The starting design is a helical minibinder of 69 residues, modelled against a DUF2141 domain-containing protein from Roseobacteraceae.

Target: MNKLFALTLFGAVLPLGALAEGVTLTVEGLRNDRGEVLVAVFDQAEAFDRLDFDKVVDFAEIPAHMGQVVHQFRALTSGPYAIFLFHDENSDQDLNFEGTTLLEGLGASGAANSGDDPDFSAASFPSGPVRIKVHYEE

Starting design: IGELIRRTKEMLAEMLEEIEKAGLEEPPEAVLERMRRIFERYGPDNAVFQSAYRQAVEAYLRWRAAAAQ

The predicted pose of the binder on its target:
């Protein structure tokens, strides 16, 4: 019986409390410093799968910087969550098209590659860190 | 999500085809009505389709106004 190892495990619990303080989002692959990244967080499969922005559990407008930005959703401690985001370069809070061409970069949790199309189950993650890459058509 | 974007591009392509066919010869209200019918077939309660439809209408009307100058 090894009581010292049990006490060591007890001391390690404190870092887990910091993870329970919400979602830490890292957005990667931003191509310029223009506008904002608009982030929609869902905890309902139907809402995420349809991008029903009236049903988000949280939302953020993060100033864009070339490369990456980081944002913390401190209230999101329960999970699971799925995230959709886009780079709103002209600050009009809209997904912009010219003809049939999407002008803005998109990202979603669970989408590792351009063209990935995860449903909520594949996109969902617990509270804590998540990294999302932005993909552009042009 | 990618399926929703693909369907949005299809909706926009149908609307652009109607605008091209109509040119400046048809009254704008007739073209707008056909664009509205297209939008309703795709799903008028979806925010992505709603946003794309609104932008297409605005782009068409700006193009008509510029052509009248």
């Amino acid at each position: 019986m090894n009581k010292l190892f049990a006490l060591t495990l007890f001391g390690a619990v404190l870092p887990l409390g910091a993870l329970a303080e919400g979602v830490t989002l890292t957005v990667e692959g931003l191509r310029n410093d223009r506008g904002e990244v608009l982030v929609a967080v869902f905890d309902q499969a139907e809402a995420f799968d349809r991008l029903d922005f009236d049903k988000v559990v949280d939302f953020a407008e993060i100033p864009a910087h070339m490369g990456q930005v980081v944002h913390q959703f401190r209230a999101l401690t329960s999970g699971p969550y799925a995230i959709f985001l886009f780079h709103d370069e002209n600050s009009d809070q809209d997904l912009n098209f010219e003809g049939t061409t999407l002008l803005e970069g998109l990202g979603a949790s669970g989408a590792a590659n351009s063209g990935d199309d995860p449903d909520f189950s594949a996109a969902s993650f617990p509270s804590g860190p998540v990294r999302i890459k932005v993909h552009y058509e042009e | 999500i990618g399926e929703l974007i693909r369907r949005t591009k299809e909706m926009l392509a149908e609307m652009l085809e109607e605008i091209e066919k109509a040119g400046l010869e048809e009254p704008p209200e007739a073209v707008l009505e056909r664009m509205r019918r297209i939008f309703e077939r795709y799903g008028p309660d979806n925010a992505v389709f709603q946003s794309a439809y609104r932008q297409a209408v605005e782009a068409y009307l700006r193009w008509r106004a510029a052509a009248a100058q």

The binder sits mainly on target loops, using its N-terminus and its first and third helices. Its I1 lies against target F48, L51 and F84, and the backbone of its first three residues hydrogen-bonds to target D117. Binder T8, L12 and A52 gather around target F97, while binder S51, R54 and Q55 make polar contacts with the target stretch from D94 to N96.

All structures and effects here are computed rather than measured, coming from comparisons of predicted interfaces. Each candidate is judged against the reference, the best design up to that point.

## Candidate 1: both contact helices

I5A+L16F+S51H+R54P is predicted to bind more weakly than the starting design, and the model cannot place it reliably. The original side chains touched target L106 and G99 and, from positions 51 and 54, bonded to target D94. Proline may also disturb the third helix, but no single change can be blamed.

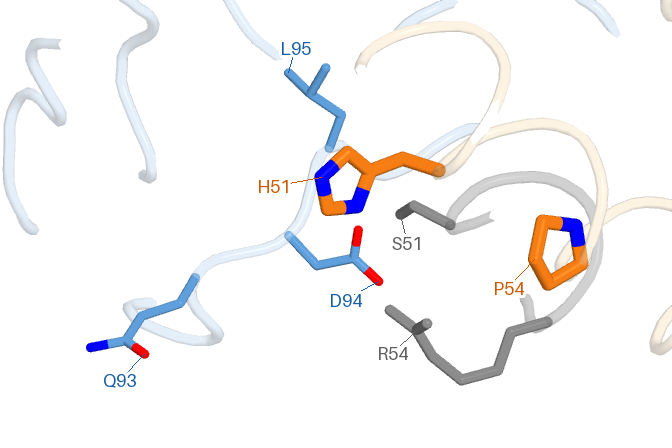
S51H and R54P near target Q93, D94 and L95, with old side chains gray, new ones orange and target residues blue. Throughout, dashed lines are the polar contacts of just the one model drawn; the description keeps to bonds found in a majority of the models.

## Candidate 2: positions 16, 51, 52 and 55

With L16S+S51K+A52Y+Q55Y, predicted binding is reduced and the pose is uncertain. Binder A52 rested on target F97, and binder Q55 hydrogen-bonded to target N96 and the L95 backbone. Tyrosines could crowd that loop, although the changes also replace the residues touching target G99 and D94.

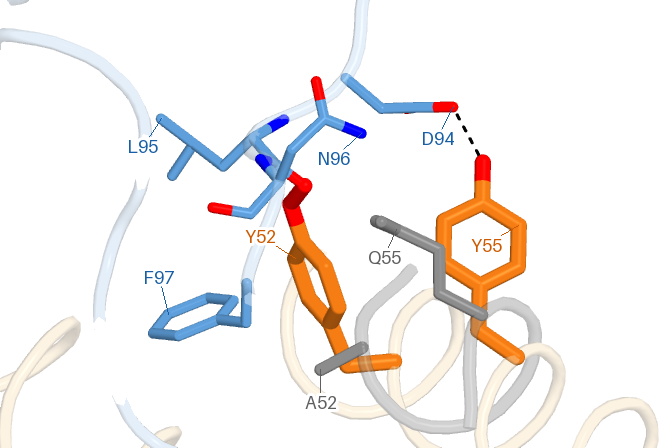
Q55Y and A52Y beside target D94, L95, N96 and F97.

## Candidate 3: position 54

R54L alone is predicted to destabilize the complex, leaving no dependable pose. The arginine formed a salt bridge with target D94, which leucine cannot do. Losing that charge pair is the likely cause.

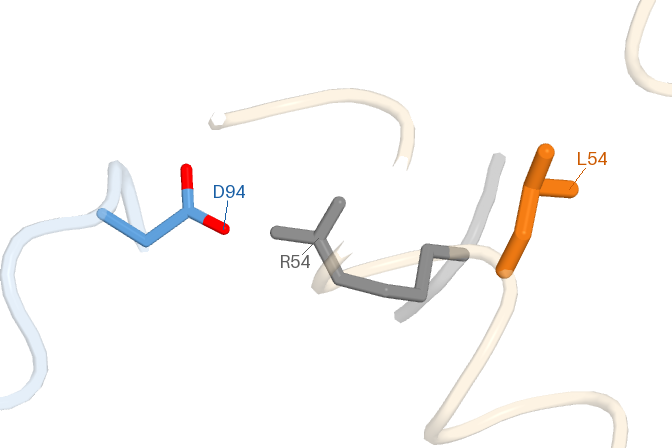
R54L next to target D94.

## Candidate 4: the N-terminus

I1F+E3H is predicted to bind more tightly and becomes the reference. Binder F1 keeps the contacts with target L51 and F84, gives up F48 and reaches A108 and P118. Binder H3 adds a hydrogen bond to target D117 beyond the backbone one. A ring plausibly fills the hydrophobic patch better, and removing a glutamate near an aspartate should ease repulsion, but the two effects are not separated.

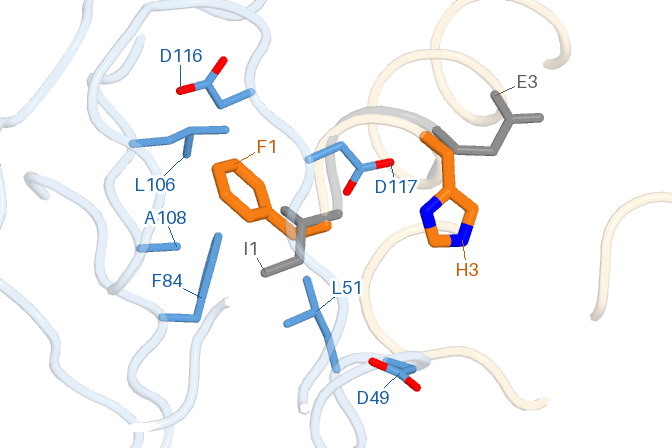
I1F and E3H with target D49, L51, F84, L106, A108, D116 and D117.

## Candidate 5: position 44

P44D leaves predicted binding essentially unchanged and is not kept. Neither residue in this binder loop holds a lasting contact with the target. Binder V48 slips off target L51, apparently at little cost.

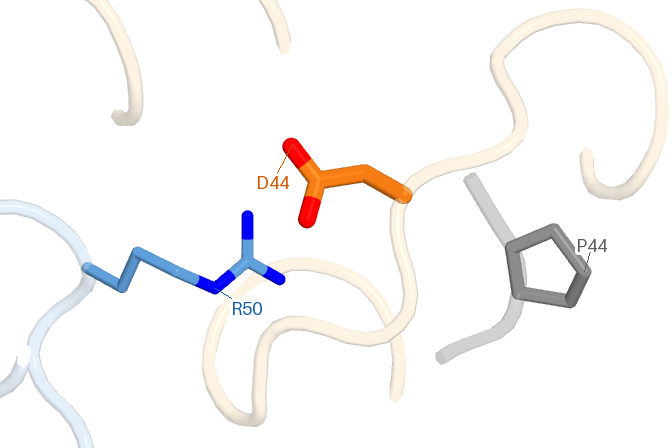
P44D and target R50, with the old binder laid onto the new pose.

## Candidate 6: positions 2 and 3

G2Y+H3Y is expected to be a weaker binder, and its placement is unresolved. Both original residues offered backbone hydrogen bonds to target D117, and the histidine made a further bond there. Adjacent tyrosines may be too bulky for this arrangement.

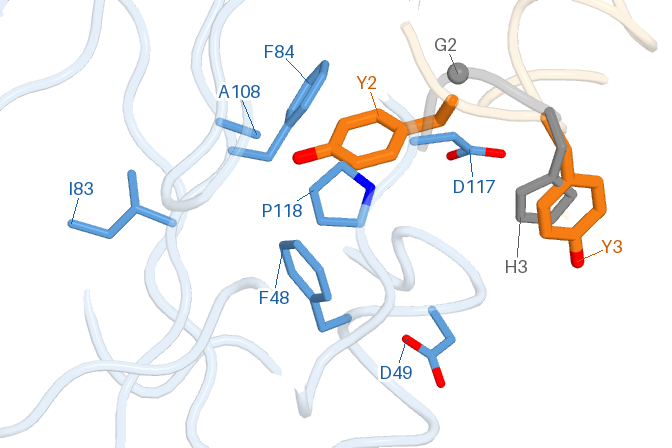
G2Y and H3Y with target F48, D49, F84, D117 and P118.

## Candidate 7: position 16

For L16E, predicted affinity is higher, so it is carried forward. The glutamate lies against target G99 much as the leucine did. Farther away, the binder's N-terminal backbone lets go of target D117, while binder F1 leans on that residue and bonds to the target P118 backbone. These contacts do not clearly explain the gain, though a charged side chain may suit the edge of the interface.

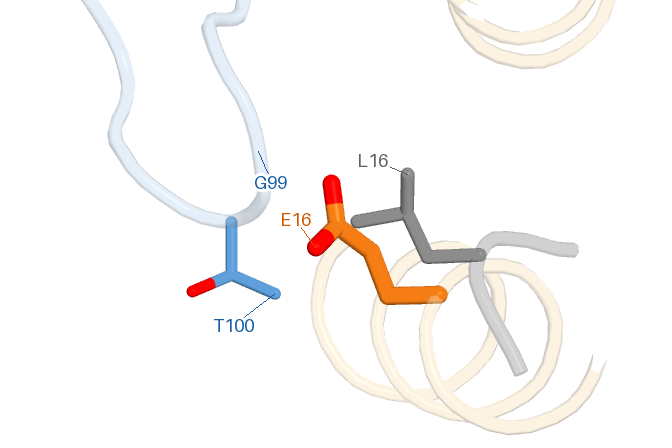
L16E beside target G99 and T100.

## Candidate 8: positions 12 and 51

L12S+S51Y is predicted to destabilize the complex severely, and no credible pose emerges. Binder L12 covered target F97, and binder S51 hydrogen-bonded to target D94. Serine would strip hydrophobic cover from the ring, while tyrosine puts bulk where a small hydroxyl fitted. Either could account for the loss.

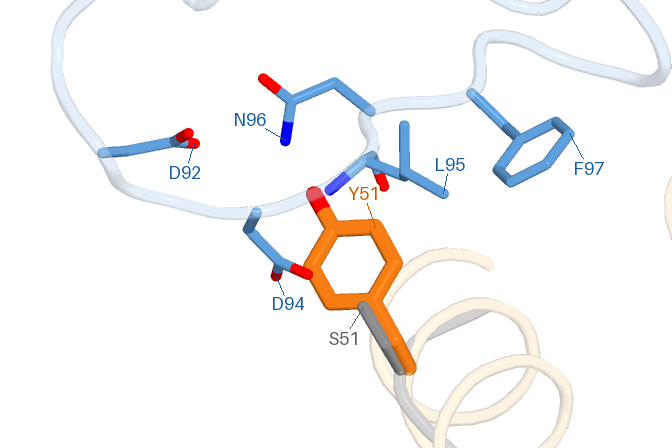
S51Y near target D92, D94, L95, N96 and F97, with the variant laid onto the earlier design's pose.

## Candidate 9: positions 5, 16, 51 and 55

Predicted binding is greatly reduced by I5A+E16A+S51P+Q55L, again without a trustworthy pose. The alanines shorten side chains that met target L106 and G99. The other changes remove the groups that bonded to target D94, N96 and the L95 and F97 backbone, and put a proline inside a helix. The damage may well be shared.

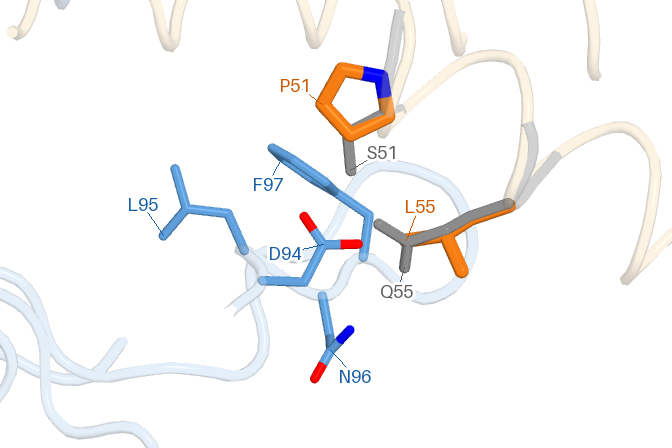
Q55L and S51P near target D94, L95, N96 and F97, with the variant laid onto the earlier design's pose.

## Candidate 10: position 4

L4V is predicted to stabilize the complex and joins the reference. Valine keeps the contact with target L51 and adds target R50. The binder's first three residues regain their backbone hydrogen bonds to target D117, and binder F1 loses its bond to the target P118 backbone. The shorter side chain probably lets the start of the helix seat better.

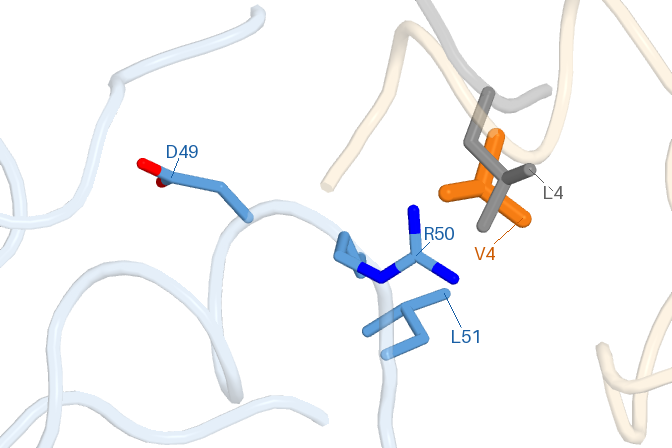
L4V against target D49, R50 and L51.

## Candidate 11: position 47

A47S makes no appreciable difference to predicted affinity, so alanine stays. It only grazed target F53, and serine merely brushes target L51 and F53. A new hydrogen bond from binder Q55 to target D94 brings no evident benefit.

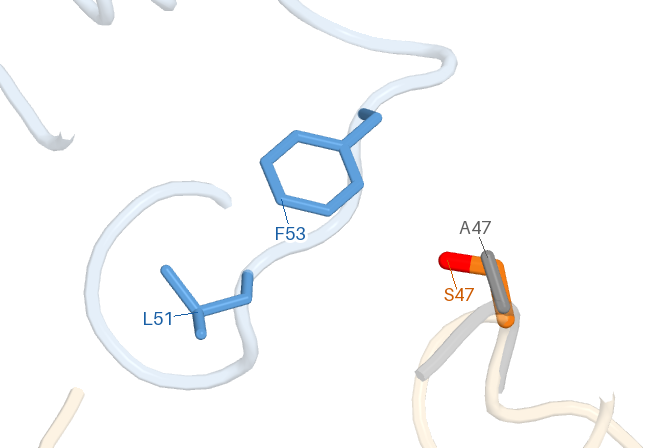
A47S near target L51 and F53.

## Candidate 12: positions 1 and 55

F1M+Q55W is predicted to bind more weakly. Methionine occupies much the same target patch as phenylalanine. Tryptophan rests on target N96 but loses the glutamine's hydrogen bonds to that residue and to the L95 and F97 backbone. Binder S51 picks up the target L95 backbone, while binder G2 and R6 lose their links to target D117. The missing polar contacts are a plausible cause, though methionine may contribute.

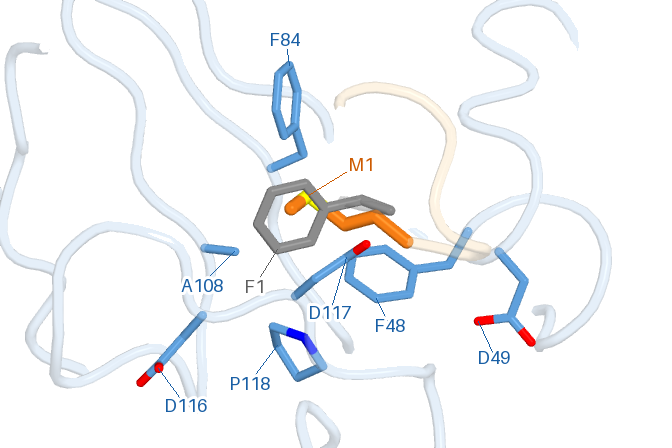
F1M among target F48, F84, A108, D117 and P118.

## Candidate 13: position 2

G2K lowers predicted affinity. The lysine preserves the backbone bond to target D117, lies along target D116 and D117, and hydrogen-bonds to the backbone of target S114 and D116. That looks like a good match for an acidic loop, so the contacts do not explain the result.

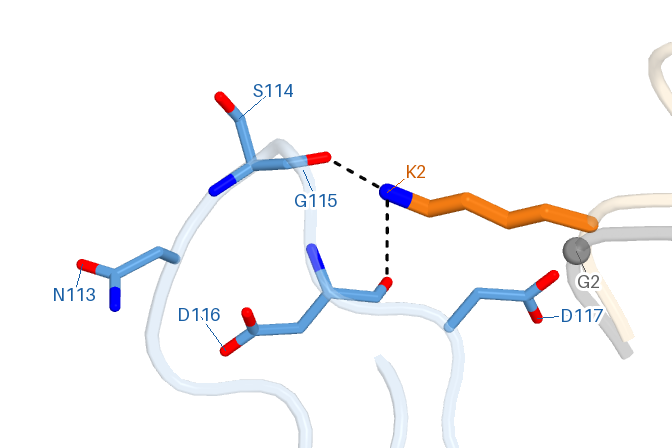
G2K along the target loop from N113 to D117.

## Candidate 14: position 13

With A13F, predicted binding is about the same, and the reference stands. The ring settles on target T100, which alanine hardly reached, and binder K9 gains contact with target F97. Extra surface against a small polar residue seems to be worth little here.

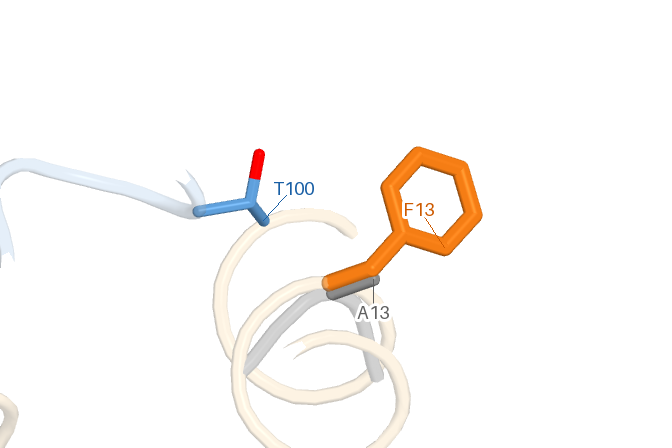
A13F beside target T100.

## Candidate 15: positions 4 and 52

V4L+A52S is expected to be a weaker binder. Leucine still touches target R50 and L51, and serine still touches target F97. However, the binder's N-terminal backbone trades its bonds to target D117 for one to P118, as before the valine arrived. Undoing L4V probably contributes, and a hydroxyl against an aromatic ring may cost something too.

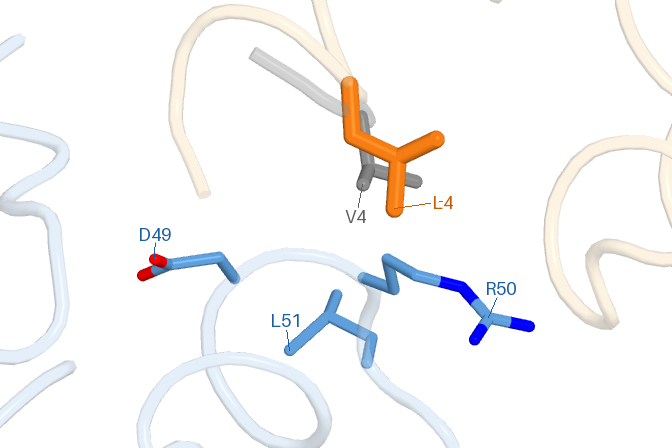
V4L against target D49, R50 and L51.

## Candidate 16: positions 1 and 12

F1I+L12K gives a far lower predicted affinity, and the model finds no convincing placement. Binder F1 filled the patch around target L51, F84 and P118, and binder L12 lay on target F97. The starting design docked with isoleucine at position 1, so suspicion falls mainly on the charged lysine replacing a hydrophobic contact.

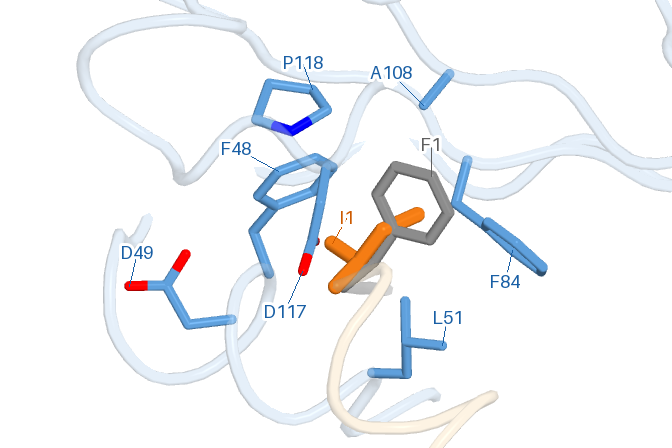
F1I among target F48, L51, F84, A108, D117 and P118.

## Candidate 17: positions 2, 8, 46 and 48

G2K+T8I+N46L+V48I improves predicted binding and becomes the reference. Binder K2 follows the target loop from S114 to D117, and binder I8 gives target F97 a more hydrophobic neighbor. Binder L46 exchanges a hydrogen bond to the target R50 backbone for packing against R50 and D52, while binder I48 shifts from target L51 to F53. Since G2K alone was unfavorable, the gain presumably depends on the hydrophobic changes, though none was tested singly.

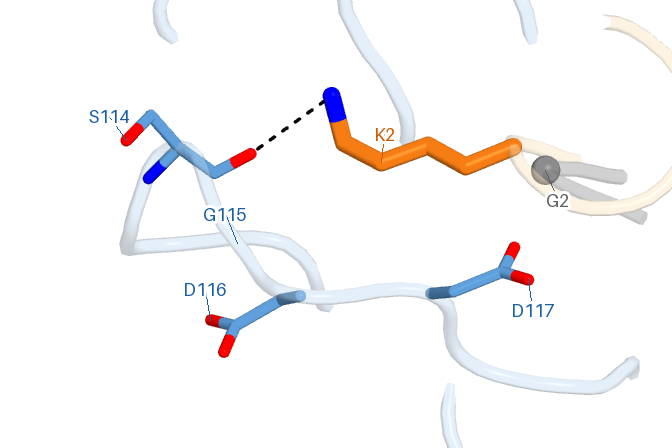
G2K beside target S114, G115, D116 and D117.

## The resulting design

The best design overall is candidate 17, carrying I1F+G2K+E3H+L4V+T8I+L16E+N46L+V48I. It is predicted to bind far more tightly than the start, with a confidently modelled interface.

Final design: FKHVIRRIKEMLAEMEEEIEKAGLEEPPEAVLERMRRIFERYGPDLAIFQSAYRQAVEAYLRWRAAAAQ

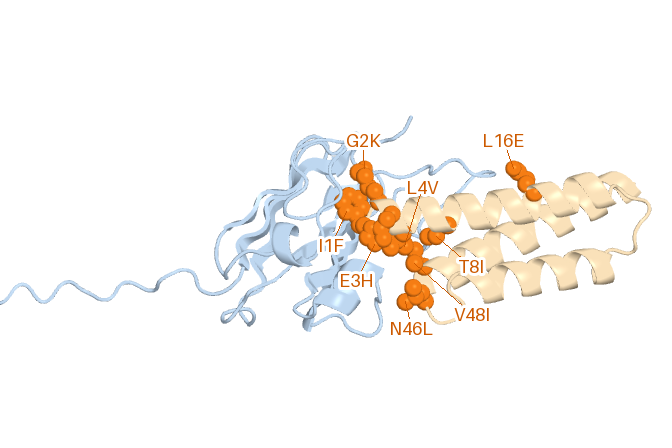
The whole final complex, with the target pale blue, the binder pale orange and the side chains that differ from the start as orange spheres.

## What this target wants

The predictions favor hydrophobic contact in two places. One is the patch around target L51, F84, L106, A108 and P118, served by an aromatic ring at binder position 1, a compact valine at 4 and isoleucine at 5. The other is target F97, surrounded by binder I8, L12 and A52. Aliphatic side chains at binder 46 and 48 extend the packing toward target R50 and F53.

Around these, the predictions favor polar partners: the binder's N-terminal backbone and H3 for target D117, binder S51 for target D94, and binder Q55 for the backbone of target L95 and F97. Binder D45 and K9 pair with target R50 and E137. Arginine at binder 54 is preferred to leucine, although its salt bridge is not evident in the final model, and glutamate is preferred to leucine at 16.

On the evidence of combined changes, it is prudent to avoid polar residues at binder 12, bulk at 51, hydrophobic replacements at 55, paired tyrosines at 2 and 3, and proline in the third helix. The changes tried at 13, 44 and 47 matter little, and added contacts alone do not guarantee higher predicted affinity.